Substitutions in a minibinder against a Dim1 family protein

The target is a Dim1 family protein (thioredoxin-like superfamily) from Mesangiospermae.

Target sequence: MSYLLPHLHSGWAVDQAILAEEERLVVIRFGHDWDETCMQMDEVLASVAETIKNFAVIYLVDITEVPDFNTMYELYDPSTVMFFFRNKHIMIDLGTGNNNKINWAMKDKQEFIDIVETVYRGARKGRGLVIAPKDYSTKYRY

Starting binder sequence: GLTPEEIIAEFKRLAEQLAEIKRLLEKYGAAQFIIAFADRARTHARDEHKFYESIDIDEREARLAEQEIAFLRKQKRLLEERVREAERRARQ

The two are predicted to dock like this:
């Protein structure tokens, strides 16, 4: 499914993609296409891309090819999804204690759509941090 | 924890510090993506200063603001290291 999504191949390309969107959320998955967690996340991302296209755009970034952001965004998890709007990283309180990213493979398409919509509405109001519509602190109890 | 007054002041201070960091990175010829990082952090701090100045900060908002401040402080420290690195390279 990763092959259905656009890839960014340099730090410059990532910065340009973030700057290019005045009205849409930029969603970036950092990781590797061959990683099992990324493959699961990318399946959901590819499945929702058309549904959210009016308020979000999704890009994939390989963190070995583009190591530029690794230290600054602490890209040490197999899969990281981050949100950007109008040249800002938008933080999201997921209940996990990590407000900077989604660092697991979210399997429910509608839950991901709800997160994107919530982040989009908050970011348009000028917020740098939004509260997720669901508490994900229990995800570690399966 | 930080009081509402301290939260508002800290976002303003961070915005000013990150603007200066951006200026220094530009002065010393740092890579464009690092300058873009600094500008992104500065924009975040500036916008949050404006936002929190406009509301009554309750306990929940204060906890969220403190998390943002901690994140921005970490980014600032990392960017300060990049300023020092760029300065050293510019003097060689």
């Amino acid at each position: 499914m990763s092959y259905l999504l656009p890839h960014l191949h340099s730090g410059w390309a990532v910065d340009q993609a973030i700057l290019a969107e005045e009205e849409r959320l930029v969603v970036i998955r950092f990781g590797h296409d061959w990683d099992e967690t990324c493959m699961q996340m990318d399946e959901v991302l590819a499945s929702v891309a058309e549904t959210i296209k009016n308020f979000a755009v999704i890009y994939l970034v390989d963190i070995t090819e583009v190591p530029d952001f690794n230290t600054m965004y602490e890209l040490y998890d197999p899969s990281t999804v981050m949100f950007f709007f109008r040249n800002k990283h938008i933080m999201i309180d997921l209940g996990t204690g990590n407000n900077n990213k989604i660092n697991w493979a979210m399997k429910d398409k509608q839950e991901f759509i709800d997160i994107v919509e919530t982040v989009y509405r908050g970011a348009r109001k000028g917020r740098g941090l939004v509260i997720a519509p669901k508490d994900y602190s229990t995800k570690y109890r399966y | 924890g930080l009081t509402p007054e301290e939260i508002i002041a800290e976002f303003k201070r961070l915005a000013e510090q990150l603007a200066e960091i951006k200026r220094l990175l530009e002065k010393y010829g740092a890579a464009q993506f690092i300058i873009a990082f600094a500008d992104r952090a500065r924009t975040h701090a500036r916008d949050e200063h404006k936002f929190y100045e406009s509301i009554d900060i309750d306990e929940r908002e204060a906890r969220l603001a403190e998390q943002e401040i901690a994140f921005l402080r970490k980014q600032k420290r990392l960017l300060e290291e990049r300023v020092r690195e760029a300065e050293r390279r510019a003097r060689q």

All structures and binding changes here are computed predictions, not measurements.

Problem. Is I34V expected to increase the binder's affinity for the target?

Solution. Yes, an increase is expected. Neither isoleucine nor the smaller valine at this helix 2 position keeps contact with the target. Binder Glu68 newly meets target Gly128, but the contacts do not clearly explain the gain. This design becomes the current lead.

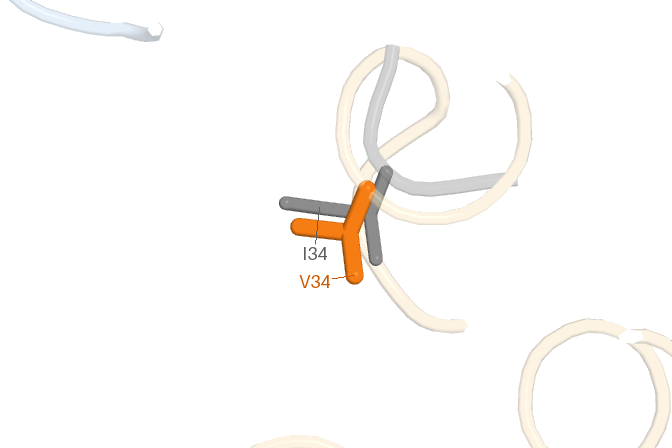
I34V, with the old side chain gray and the new one orange; target residues, otherwise blue, are too distant to draw. Dashes in these pictures mark polar contacts in a single prediction; the text goes by what most predictions agree on, which may be fewer bonds.

Problem. How is F71Y predicted to alter recognition of the target?

Solution. Predicted recognition improves. On helix 3, binder Phe71 lies against target His89, Met91 and Asn100. Tyrosine keeps these contacts and adds a hydrogen bond to His89, so the benefit probably comes from gaining a polar link while retaining the ring. F71Y joins the current lead.

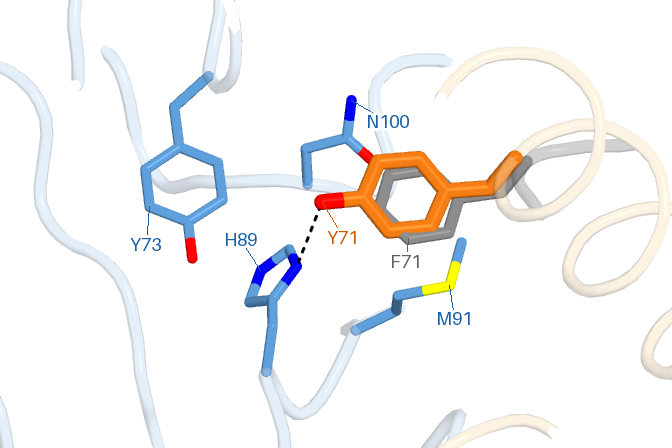
F71Y with target Tyr73, His89, Met91 and Asn100.

Problem. Is modelled binding diminished in the A31S variant?

Solution. No, it is about the same in the model. This binder loop position has no lasting target contact as alanine or serine. Binder Arg40 loses its hydrogen bond to target Tyr73 without evident cost. The current lead stays.

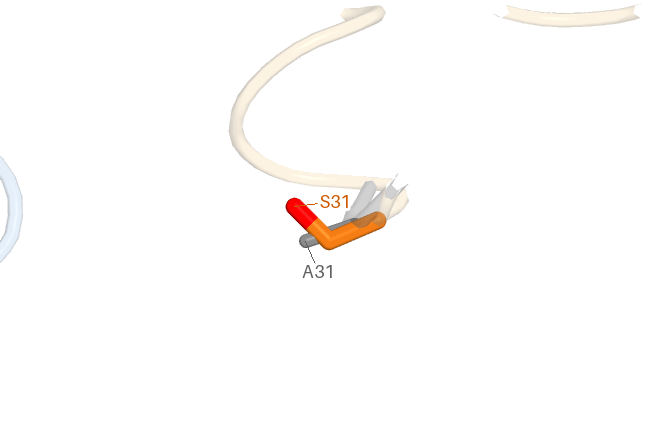
A31S, with no target residue near enough to draw.

Problem. Is R60M/L64Y expected to increase affinity?

Solution. No; little change is expected. On helix 3, binder Tyr64 keeps leucine's contacts with target Leu129 and Ile131 and adds a hydrogen bond to Asp93. However, binder Met60 only grazes target Ile131, where arginine rested. Gains and losses may cancel, and the pair is dropped.

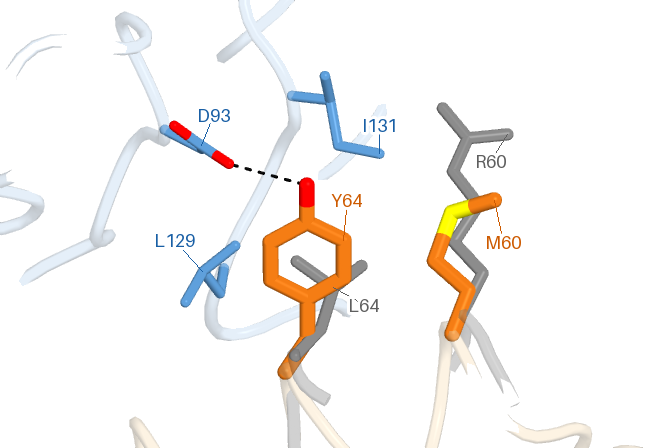
R60M/L64Y with target Asp93, Leu129 and Ile131.

Problem. How does A15E/R42Y alter predicted recognition?

Solution. Predicted recognition is essentially unchanged. Binder positions 15, on helix 1, and 42, on helix 2, do not engage the target before or after, which may be why such different chemistry is tolerated. Neither substitution is kept.

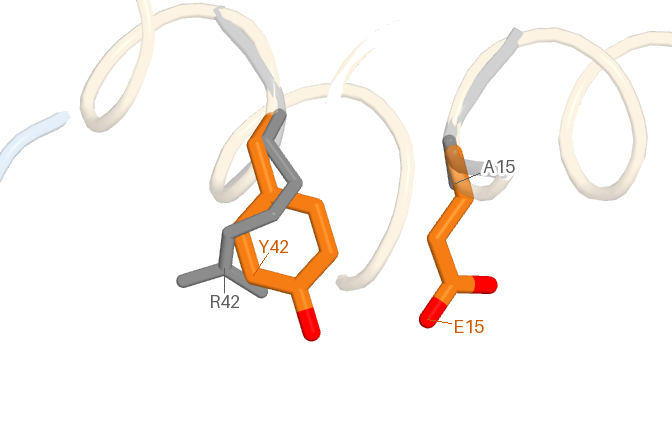
A15E/R42Y, with no target residue near enough to draw.

Problem. Is computed binding diminished in the F37K/E68L variant?

Solution. Yes, computed binding is greatly diminished. Binder Phe37, on helix 2, sits against target Met72 and Tyr73. Lysine keeps Met72, reaches Phe69 and hydrogen-bonds to the backbone of target Asp68, but loses Tyr73 and brings charge onto a hydrophobic patch. On helix 3, binder Leu68 keeps target Gly128 and Leu129 but loses Met91. Removing the ring is a plausible cause, though the substitutions are not separated. Both are discarded.

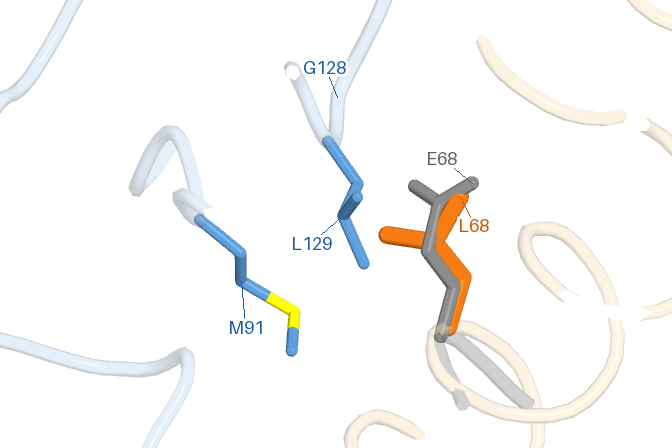
E68L with target Met91, Gly128 and Leu129.

Problem. Is F51L/E61P expected to raise affinity?

Solution. No; similar affinity is expected. On helix 2, binder Leu51 covers target Gly126 and Arg127 as phenylalanine does. On helix 3, proline removes the salt bridge from binder Glu61 to Arg127, but binder Glu48 forms one instead, perhaps compensating. The current lead stands.

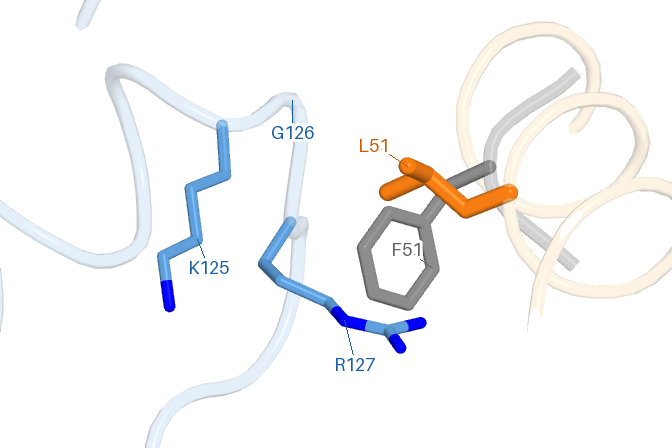
F51L with target Lys125, Gly126 and Arg127.

Problem. How does F33I/E48Q alter recognition in the model?

Solution. Modelled recognition improves. Both positions are on helix 2. Binder Phe33 touches target Asp68, whereas the branched isoleucine also reaches Gly11 and Phe69, and nearby binder Phe37 gains target Asp68 and Phe69. Binder Gln48 sheds glutamate's charge while preserving its hydrogen bond to the backbone of target Gly128. A closer fit around Phe69 may help, but either substitution could be responsible. Both enter the current lead.

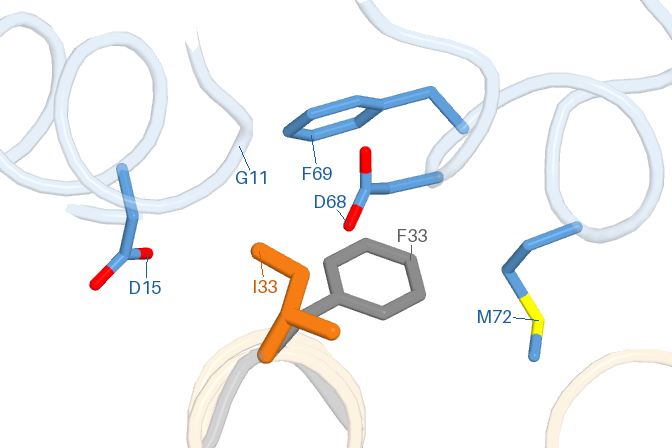
F33I with target Gly11, Asp15, Asp68, Phe69 and Met72.

Problem. Is predicted binding diminished in the F51S/Y71S variant?

Solution. Yes, it is predicted to weaken. Binder Ser51 only brushes the target loop from Lys125 to Arg127. Binder Ser71 retains target Met91 but loses Asn100 and His89, including the hydrogen bond. Serine seems too short to replace one or both rings, and the pair is rejected.

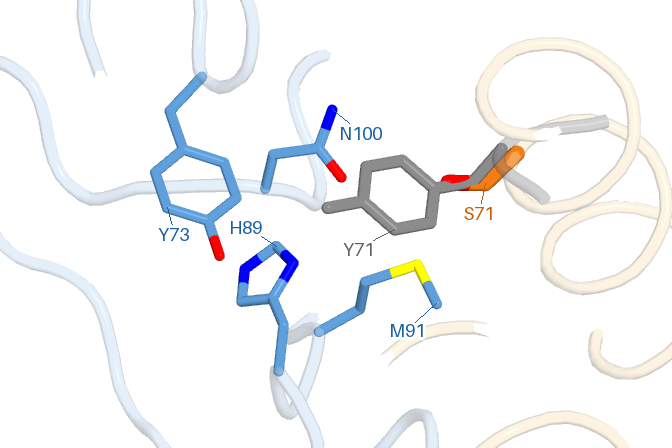
Y71S with target Tyr73, His89, Met91 and Asn100.

Problem. Is Y71D/K74E expected to increase affinity?

Solution. No; a decrease is expected. Binder Asp71, like serine, keeps only target Met91. Further along helix 3, reversing the charge of binder Lys74 removes its salt bridge with target Glu74, and like charges may repel. Either loss could matter, and the current lead is retained.

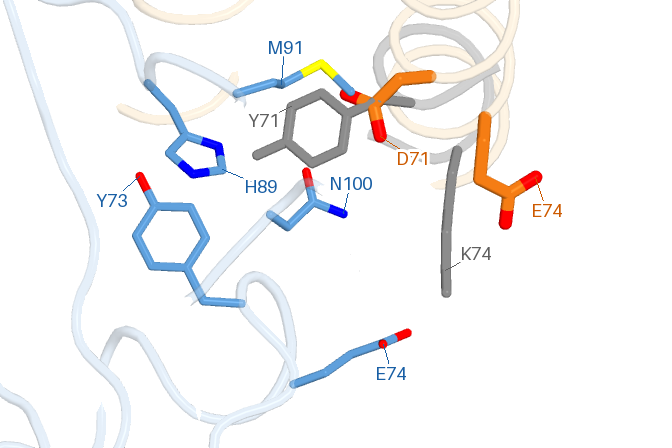
Y71D/K74E with target Tyr73, Glu74, His89, Met91 and Asn100.

Problem. How is F37E/R40E predicted to affect recognition?

Solution. Predicted recognition worsens sharply. Binder Arg40, on helix 2, forms a salt bridge with target Asp15, hydrogen-bonds to Tyr73 and Asn87, and lies against Ile18, Phe84 and Lys88. Glutamate, shorter and oppositely charged, only touches Asn87 and hydrogen-bonds to the His89 backbone. Binder Glu37 hydrogen-bonds to target Tyr73 but places charge against Phe69 and Met72. Both substitutions plausibly contribute, and neither is kept.

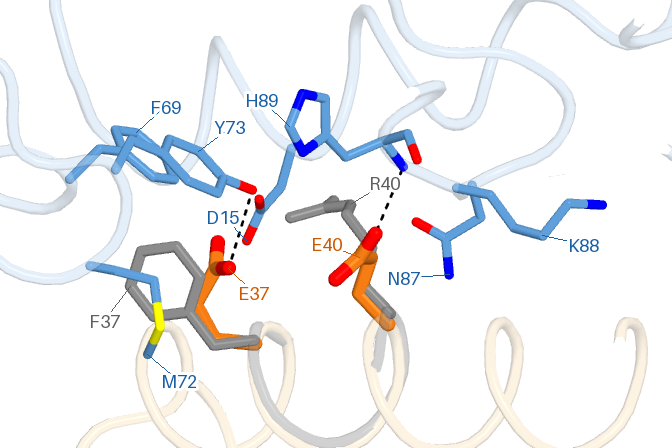
F37E/R40E with target Asp15, Phe69, Met72, Tyr73, Asn87, Lys88 and His89.

Problem. Is modelled binding diminished with A36V/E68M?

Solution. No, modelled binding holds level. On helix 2, binder Val36 rests on target Asp15, which alanine scarcely reaches, and binder Met68 adds target Met91 to glutamate's contacts. Meanwhile binder Gln75 loses hold of target Met72, possibly offsetting these gains. The pair is not adopted.

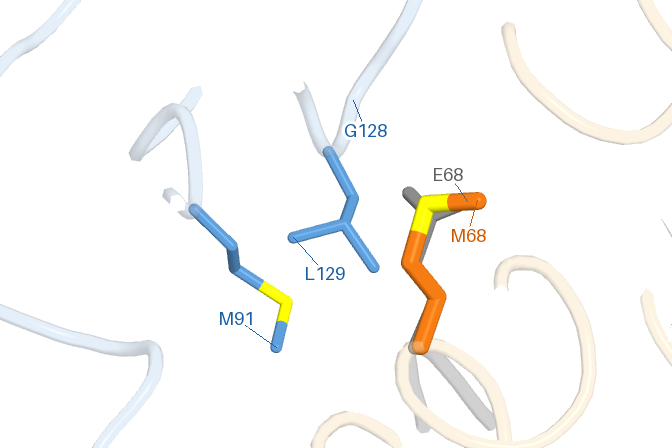
E68M with target Met91, Gly128 and Leu129.

Problem. Is H44I expected to strengthen binding?

Solution. No; no real change is expected. Histidine and isoleucine at this helix 2 position both lean on target Lys88, suggesting the ring is dispensable. Binder Gln48 loses its hydrogen bond to target Gly128 without apparent penalty. The current lead keeps His44.

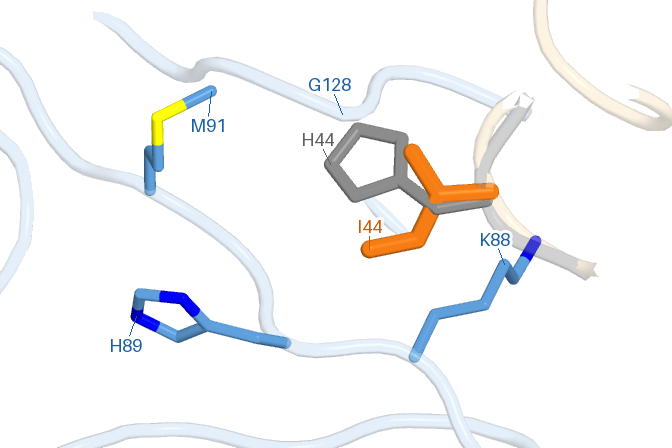
H44I with target Lys88, His89, Met91 and Gly128.

Problem. How does F51Y alter computed recognition?

Solution. Computed recognition stays about the same. Binder Tyr51 lies against target Gly126 and Arg127 just as phenylalanine does. Unlike at binder position 71, the added hydroxyl finds no hydrogen-bond partner on the target, which may explain the difference. Phe51 stays.

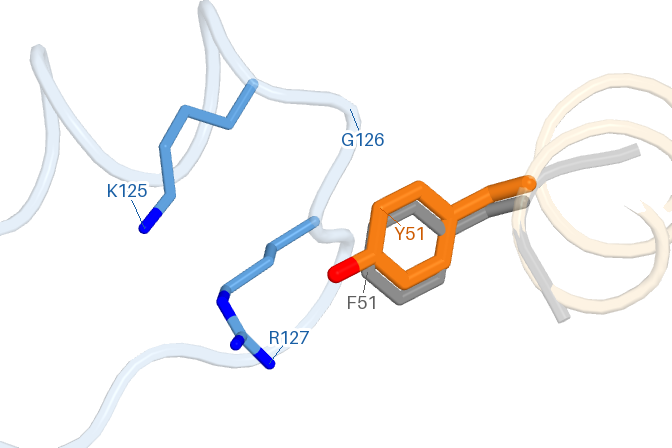
F51Y with target Lys125, Gly126 and Arg127.

Problem. Is predicted binding diminished in the R60K variant?

Solution. No, it is predicted to be much the same. Both side chains are positive and only skim target Ile131, so little changes locally, and shifts elsewhere have no evident net effect. The substitution is left out.

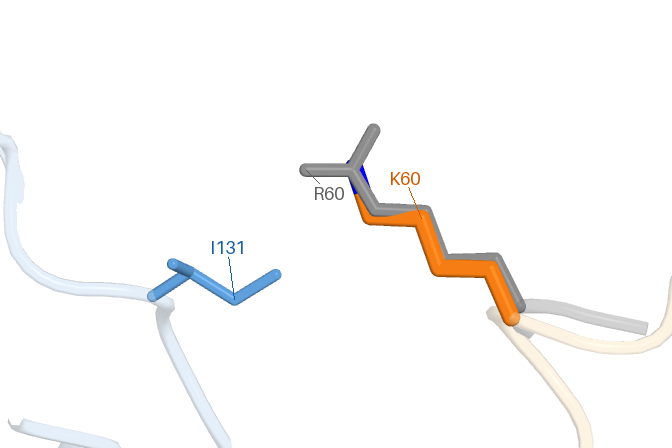
R60K with target Ile131.

Problem. Is R63G expected to increase affinity?

Solution. No; it is expected to stay level. Neither residue at this helix 3 position holds a target contact. Glycine can destabilise helices, but no binding penalty is predicted here. The current lead keeps Arg63.

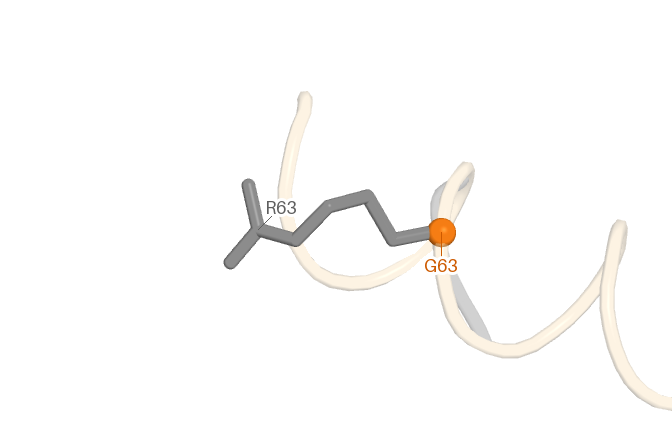
R63G, with no target residue near enough to draw.

Problem. How does I33T alter predicted recognition?

Solution. Predicted recognition is about unchanged. Binder Thr33, branched like isoleucine, keeps target Gly11 and Asp68 and adds a hydrogen bond to Asp68. Binder positions 33 and 37 both lose target Phe69, so a polar gain may balance a hydrophobic loss. Ile33 stays.

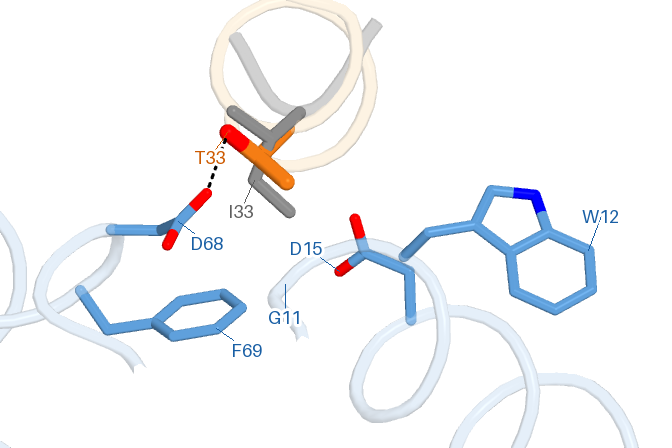
I33T with target Gly11, Trp12, Asp15, Asp68 and Phe69.

The best design overall carries F33I/I34V/E48Q/F71Y and is predicted to bind far better than the starting binder.

Final sequence: GLTPEEIIAEFKRLAEQLAEIKRLLEKYGAAQIVIAFADRARTHARDQHKFYESIDIDEREARLAEQEIAYLRKQKRLLEERVREAERRARQ

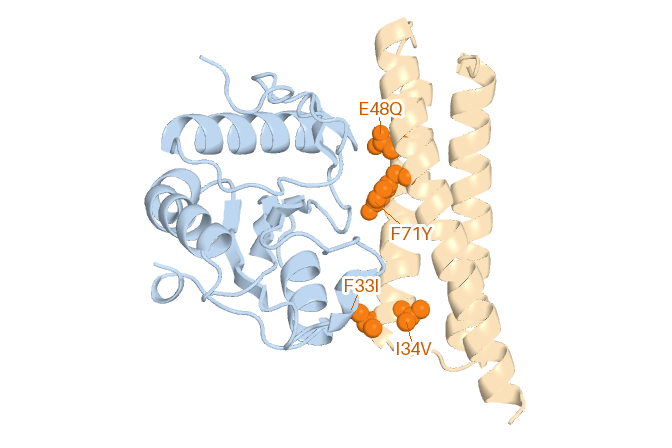
The final complex, with the target pale blue, the binder pale orange and side chains that differ from the start as orange spheres.

The predictions favor a binder that engages this target through helices 2 and 3. On helix 2, they favor an aromatic ring at position 37 against target Phe69, Met72 and Tyr73, and arginine at 40 reaching target Asp15, Tyr73 and Asn87, although both were altered only within pairs. A compact branched residue at 33 together with glutamine at 48 does well, as does valine at 34, for unclear reasons. Position 51 appears to need bulk against target Gly126 and Arg127, whether from phenylalanine, tyrosine or leucine.

On helix 3, the predictions favor tyrosine at 71, with its ring on target Met91 and a hydrogen bond to His89, and probably a positive residue at 74 facing target Glu74. They argue against charge at binder position 37, acids at 40, 71 and 74, and serine at 51 and 71, all judged from paired substitutions. Extra contacts from binder positions 36, 64 and 68 bring no predicted gain in the combinations tried.